# Mutating a minibinder against a bacterial DUF2442 protein

Our target was a bacterial protein containing DUF2442, a domain of unknown function. The site spanned a patch of strands, the loops beside them and some neighboring helices, mixing nonpolar side chains with acidic ones.

The target sequence, possibly a single domain of the protein: MSTSTIDTSFHTASKVSLNDVSLTVDLTDGRTISVPLAWFPRLLHGTPTERQNWRLIAGGTGIHWADLDEDISVENLLSGKSSGESQSSLQKWLALRTSTSPRE

The starting minibinder, 84 residues long: DDDDDDDDEEEEMKRVFKQAKELIDAYKAKKGDDDDDDDDDDGKIIADLVEHLREKIRKGNERINRQTLDFILFMIRLLAAKLA

This is the structural model for those sequences.
């Protein structure tokens, strides 16, 4: 049986759980994905409270952490992709966390 | 005329933001013209996606990095798929 269907389906999360070593995401189709927290250094550097302040976006196709300004797509989790953020970008963000200047 | 390397990411971000704005405009034009069949979960997903994308565009100048760019590109693909 041949398939020529273009993949336009979007997998969605129903629940996100974190601890100090892993990010676990339950999908609406019943699967559970668990990846190392270290794949996403902003989550790794976040406090437990900041890690827990997540929100599903776009129907659950993405997860947003407001305190960390980090977005992770369910598509990337399914693909096994870690953060694409460079070390220099991460260092800039860490500096901004410690020195917030809304007027510049 | 080119600087070292930061300009490449900044220029790509500007292009991506322009593409995102064009897709948002297309969504609004389609929503306003097409009034027969957009009452499903796709309409709510698209509205939430557009709102989040607009927030990223507003903050983009402070947060240019490869991770943010990749997520915006994901949102663009998702929006384009919903508009097709």
């Amino acid at each position: 049986m041949s398939t020529s269907t273009i993949d336009t389906s979007f997998h969605t999360a129903s629940k996100v759980s974190l601890n100090d070593v892993s990010l676990t995401v339950d999908l609406t189709d019943g699967r559970t994905i668990s990846v190392p927290l270290a794949w996403f250094p902003r989550l790794l550097h976040g406090t437990p409270t900041e890690r827990q302040n997540w929100r599903l976006i776009a129907g659950g196709t993405g997860i947003h952490w407001a305190d960390l300004d980090e977005d992770i797509s369910v598509e990337n989790l399914l693909s096994g992709k870690s953060s694409g953020e460079s070390q220099s970008s991460l260092q800039k963000w860490l500096a901004l966390r410690t020195s917030t200047s809304p007027r510049e | 005329d080119d600087d070292d390397d930061d300009d490449d990411e900044e220029e790509e971000m500007k292009r991506v933001f322009k593409q995102a704005k064009e897709l948002i405009d297309a969504y609004k034009a389609k929503k306003g013209d097409d009034d027969d069949d957009d009452d499903d979960d796709d309409g709510k997903i698209i509205a939430d996606l557009v709102e989040h994308l607009r927030e990223k565009i507003r903050k983009g100048n402070e947060r240019i990095n490869r991770q943010t760019l990749d997520f915006i590109l994901f949102m663009i693909r998702l929006l384009a798929a919903k508009l097709a």

Every structure and every verdict on binding here came from computation, not experiment.

At the outset, the binder's second helix lay along the target's Ile57 and Ala58, and its third reached from Gly84 across the strands to Phe10. Each mutant was built on the best binder so far, the working design, and compared with it.

## Phe71Met

We began with Phe71Met, which left predicted binding about the same. In the binder's third helix, Phe71 had rested on the target's Ile57, Asp71, Ile72 and Ser73. Methionine kept Ile57 and Ser73 and reached Gly62 in a shifted pose, so a flexible nonpolar chain apparently could stand in for the ring. The mutation was not kept.

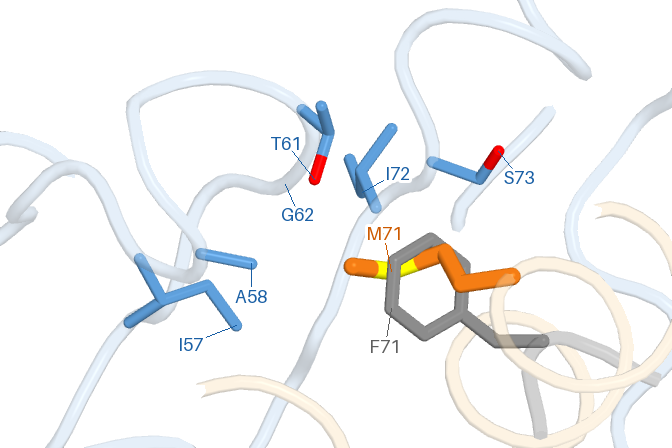
Phe71Met near target Ile57, Gly62 and Ser73, with the old binder laid onto the new pose, the old side chain gray, the new one orange and target residues blue. Here and below, any dashes link polar atoms that lie close in one sampled model; the text follows the consensus of the predictions, so the two can differ.

## Asp48Trp/Lys56Glu

Asp48Trp/Lys56Glu was computed to be highly unfavorable and was dropped. In the second helix, Asp48 had hydrogen-bonded to the backbone of target Ala58, and Lys56 had formed salt bridges with target Asp69 and Asp71. The mutant could not be placed reliably. Tryptophan's bulk, or a negative charge facing those aspartates, may have been responsible.

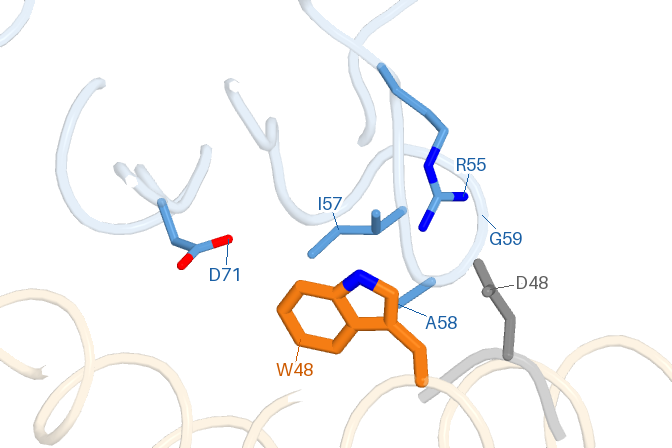
Asp48Trp laid onto the earlier pose, near target Ile57, Ala58 and Gly59.

## Leu49Gln/Arg66Tyr

By the model, Leu49Gln/Arg66Tyr was far less likely to bind. Leu49, in the second helix, had touched target Ala58, while Arg66, opening the third, had lain against target Gly84. One position turned polar and the other aromatic, but with no dependable pose we could not tell which mattered. Neither was kept.

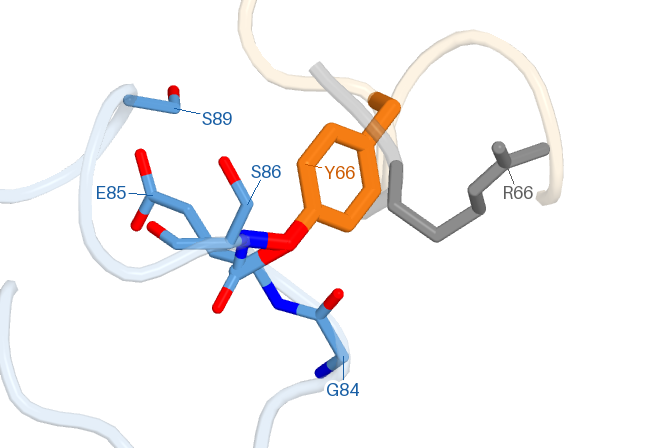
Arg66Tyr with target Gly84, Glu85, Ser86 and Ser89.

## Phe71Ile/Leu78Met

Phe71Ile/Leu78Met made no real difference in silico. As the pose shifted, the smaller Ile71 touched only target Gly62 and Ser73. Further along the third helix, Met78 kept leucine's contact with target Phe10 and traded Thr61 for Thr8 and Ser9. These nonpolar swaps seemed tolerable, but the working design stayed as it was.

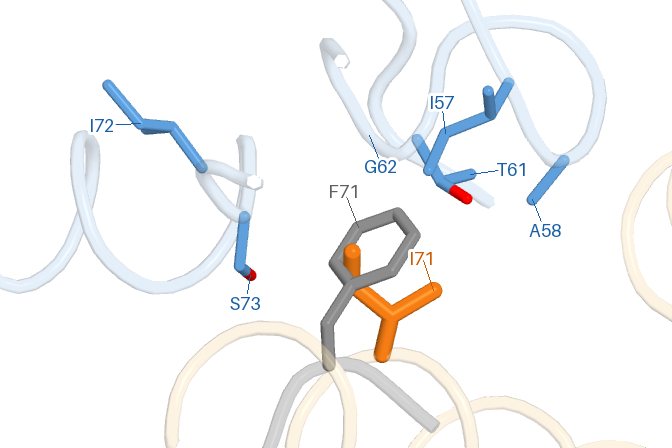
Phe71Ile near target Ile57, Gly62 and Ser73, with the old binder laid onto the new pose.

## Leu49Tyr/His52Gln

Leu49Tyr/His52Gln was predicted to impair binding severely, and no trustworthy pose emerged. His52, a turn beyond Leu49, had sat against target Ile57 and His64 while hydrogen-bonding to target Asp71. Glutamine can hydrogen-bond but lacks a ring to pack with, which may have mattered, though the tyrosine could also have contributed. Both were discarded.

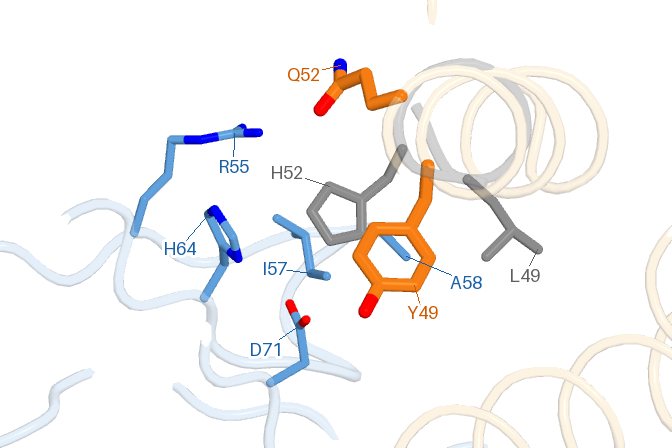
Leu49Tyr/His52Gln laid onto the earlier pose, near target Ile57, Ala58, His64 and Asp71.

## Gln67Arg/Leu78Ile

For Gln67Arg/Leu78Ile, the prediction hardly moved. Gln67, early in the third helix, had hydrogen-bonded to target Glu70 and the backbone of target Asp71 and Gly84. Arginine instead formed salt bridges with target Glu70 and Glu85, but approached the target's positive Arg42, perhaps offsetting the attraction. Ile78 kept leucine's contacts. The pair was not adopted.

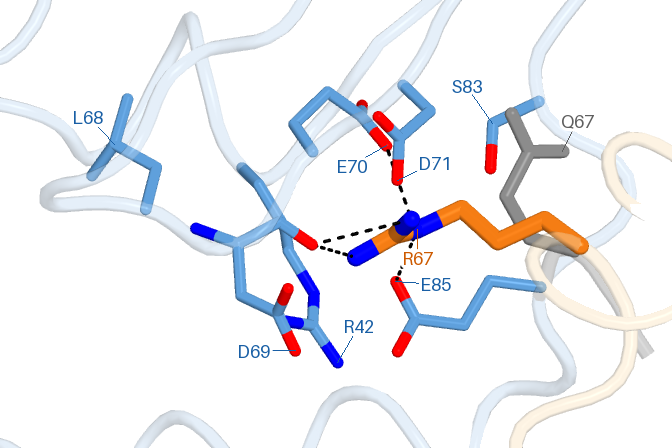
Gln67Arg among target Arg42, Glu70 and Glu85.

## Leu49Phe/Ala81Leu

Leu49Phe/Ala81Leu was computed to be neutral and was left behind. Phenylalanine met target Ala58 just as leucine had, while position 81, late in the third helix, had no lasting contact before or after. There was evidently room for a ring at 49, with no apparent reward.

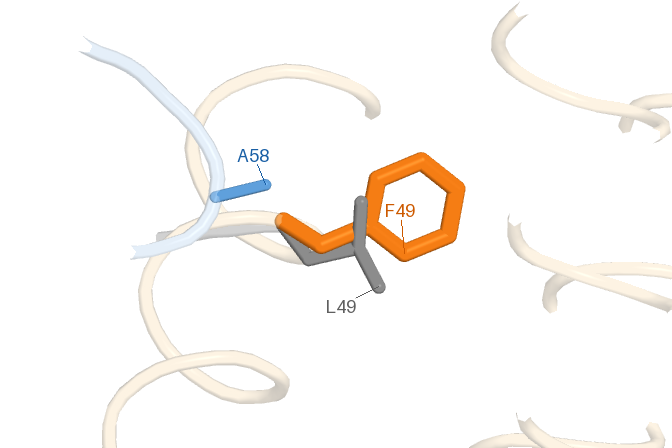
Leu49Phe beside target Ala58.

## Asn65Ser/Phe71Tyr

Asn65Ser/Phe71Tyr outperformed the working design in silico and replaced it. In the loop before the third helix, Asn65 had touched target Glu85; serine instead lay against target Arg42 and hydrogen-bonded to target Glu70. Tyr71 retained most of phenylalanine's packing and added hydrogen bonds to target Thr61 and the backbone of Gly62. Both hydroxyl-bearing residues had found polar partners, a plausible explanation, although we could not divide the credit.

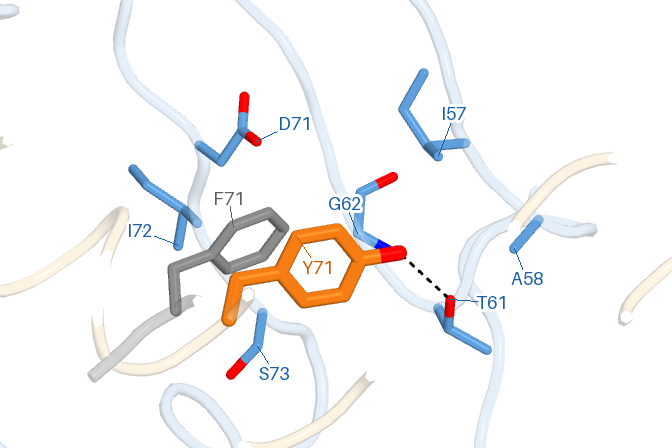
Phe71Tyr among target Ile57, Thr61, Gly62, Asp71 and Ser73.

## Arg63Pro/Ile64Ala

With Arg63Pro/Ile64Ala, predicted binding held level. In the binder's loop, Pro63 preserved arginine's backbone hydrogen bond to target Arg42 and exchanged packing against target Leu96 for Ser89, Lys92 and Trp93. Ile64 had only grazed the target, whereas Ala64 hydrogen-bonded through its backbone to target Ser89. The original side chains looked dispensable, but we carried neither mutation forward.

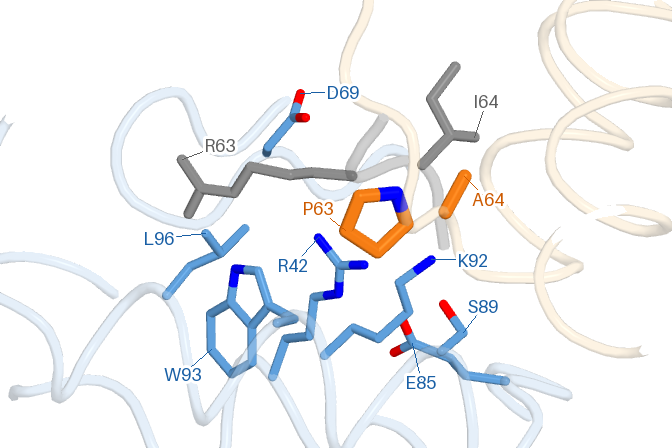
Arg63Pro/Ile64Ala near target Arg42, Ser89, Lys92 and Trp93.

## His52Phe/Ile64Asp

His52Phe/Ile64Asp was less likely to bind, by the model, and was rejected. Phe52 still lay against target Ile57 and His64 but could not supply histidine's hydrogen bond to target Asp71. Asp64 gained bonds to target Ser86, yet the pose moved and binder Ser65 lost its bond to target Glu70. Either mutation could have caused the setback.

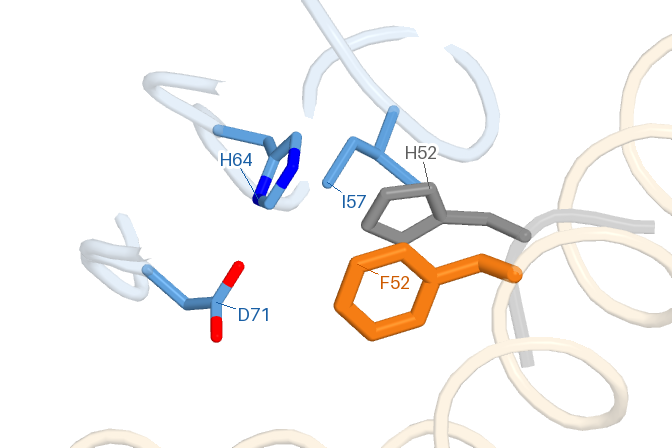
His52Phe with target Ile57, His64 and Asp71.

## Asp25Glu/Gln67Asp

Asp25Glu/Gln67Asp was predicted to improve binding and became the working design. Position 25, in the first helix, made no steady contact either way. Gln67 had by then been resting on target Phe40 and Glu70; the shorter aspartate hydrogen-bonded to target Ser83 and the backbone of Gly84. Those bonds may have outweighed repulsion from nearby target Glu70, though Gln67Asp was never tested alone.

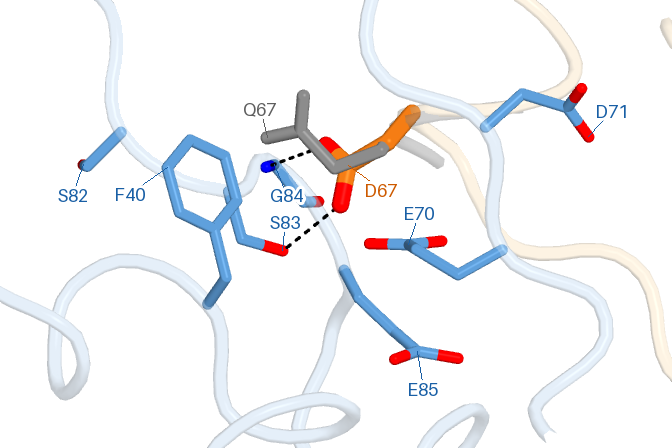
Gln67Asp near target Glu70, Ser83 and Gly84.

## Lys56Arg

Lys56Arg performed on a par with the working design in silico and was not retained. Lysine had been hydrogen-bonding to target His64 and forming a salt bridge with target Asp71. Arginine kept that bridge and traded His64 for a bridge to target Asp69, seemingly an even exchange.

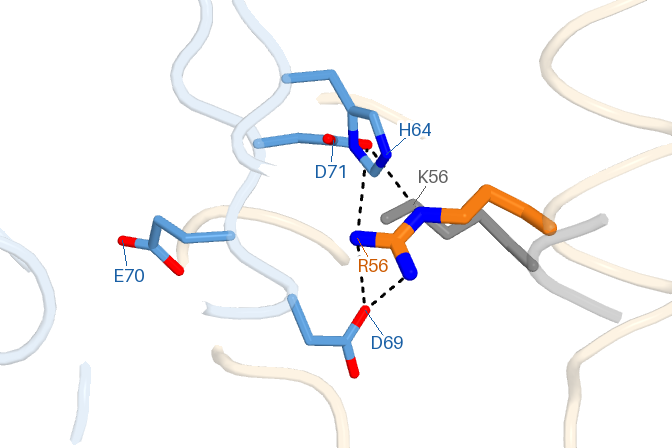
Lys56Arg with target His64, Asp69 and Asp71.

## Lys56His

Lys56His was about as likely to bind as its parent, by the model. Histidine replaced lysine's contacts with a hydrogen bond to target Asp71. Since lysine, arginine and histidine all served, a polar link to that aspartate may have been enough, even without a salt bridge. Lysine stayed.

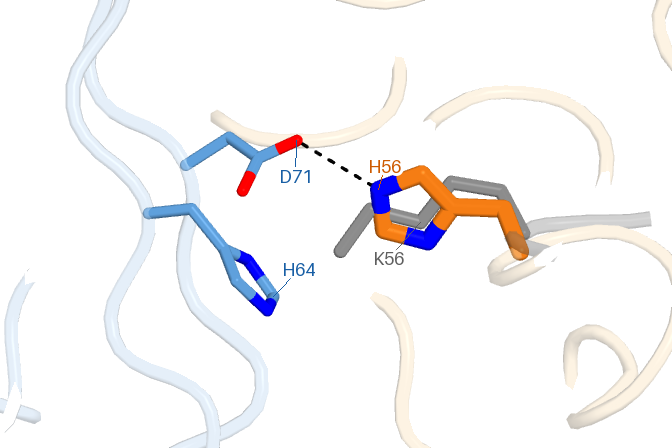
Lys56His with target His64 and Asp71.

## Ser65Lys/Asp67Ala

Ser65Lys/Asp67Ala underperformed badly in silico and was abandoned. Lys65 lost serine's bond to target Glu70 and found no steady partner. Ala67 could not reproduce aspartate's bonds to target Ser83 and Gly84, and merely brushed the surface. The pose shifted, and binder Asp48 let go of target Ala58. Together, the two short polar residues had probably helped hold the binder in register.

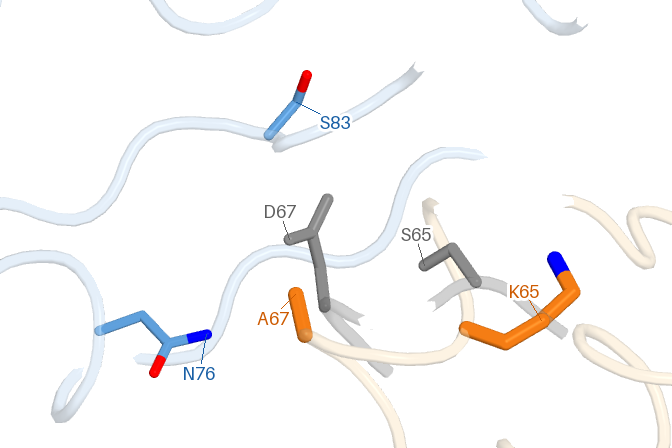
Ser65Lys/Asp67Ala with target Asn76 and Ser83, the old binder laid onto the new pose.

## Asp5Gln

Asp5Gln was computed to be favorable and entered the working design. It removed a negative charge from the acidic start of the first helix, but neither residue steadily touched the target. Elsewhere, binder Asp42 came to rest against target Ile6. The contacts did not really explain this gain.

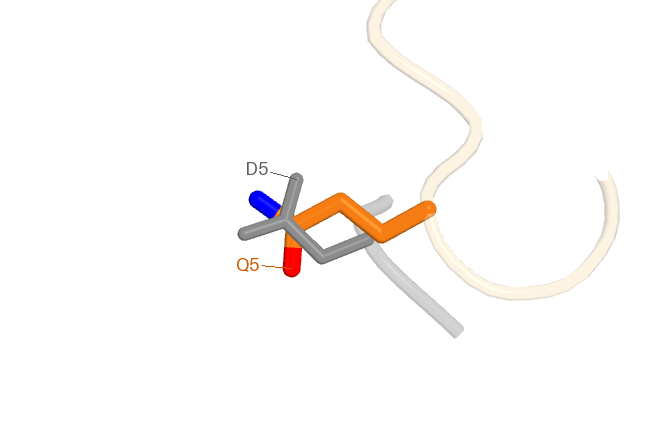
Asp5Gln, with no target residue close enough to be drawn.

## Arg77Pro

Arg77Pro was predicted to impair binding, so arginine stayed. Its salt bridge from the third helix to target Glu75 disappeared, as did hydrogen bonds from binder Lys56, Asp70 and Tyr71 to target His64, Asn76 and Gly62, respectively. Proline lacks the backbone NH that a helix relies on, so distortion may have mattered as well as the lost charge.

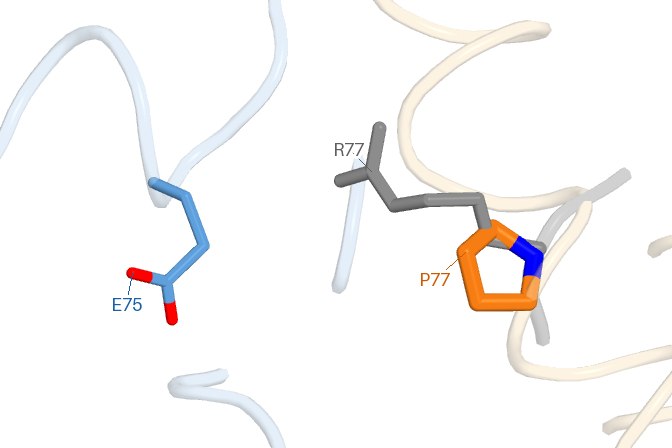
Arg77Pro with target Glu75.

## The final design and what this target wants

The best design carried Asp5Gln/Asp25Glu/Asn65Ser/Gln67Asp/Phe71Tyr. It was far more likely to bind than the starting design, by the model, and its interface was predicted with confidence.

Its sequence: DDDDQDDDEEEEMKRVFKQAKELIEAYKAKKGDDDDDDDDDDGKIIADLVEHLREKIRKGNERISRDTLDYILFMIRLLAAKLA

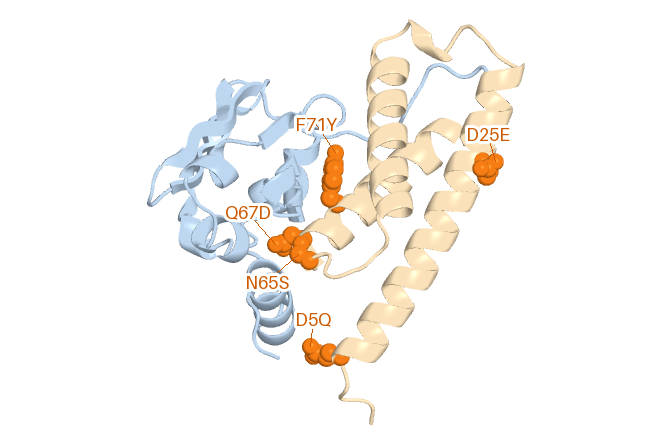
The whole final complex, with the target pale blue, the binder pale orange and side chains that differ from the start as orange spheres.

So what did the predictions favor? On the binder's second helix, they favored Asp48 bonding to the backbone of target Ala58, a nonpolar residue at 49, and His52 both packing and hydrogen-bonding. Position 56 suited a hydrogen-bond donor facing target Asp71, whether lysine, arginine or histidine.

Around the start of the third helix, they favored short polar side chains: Ser65 for target Glu70, and Asp67 for target Ser83 and Gly84. Further along came Tyr71, covering the strands and bonding to target Thr61 and Gly62, then Arg77 paired with target Glu75. Nonpolar residues at 74 and 78 met target Phe10, though 74 was never varied. Gln5 was favored for reasons that remained unclear.

The predictions argued against proline at 77 and against giving up the short polar pair at 65 and 67. Bulk at 48, an acid at 56, a polar residue at 49, tyrosine at 66, aspartate at 64 and replacing His52 also called for caution, although each was seen only alongside another mutation. Extra salt bridges alone promised little: the computed preference was for close packing, with polar groups placed where the target could answer them.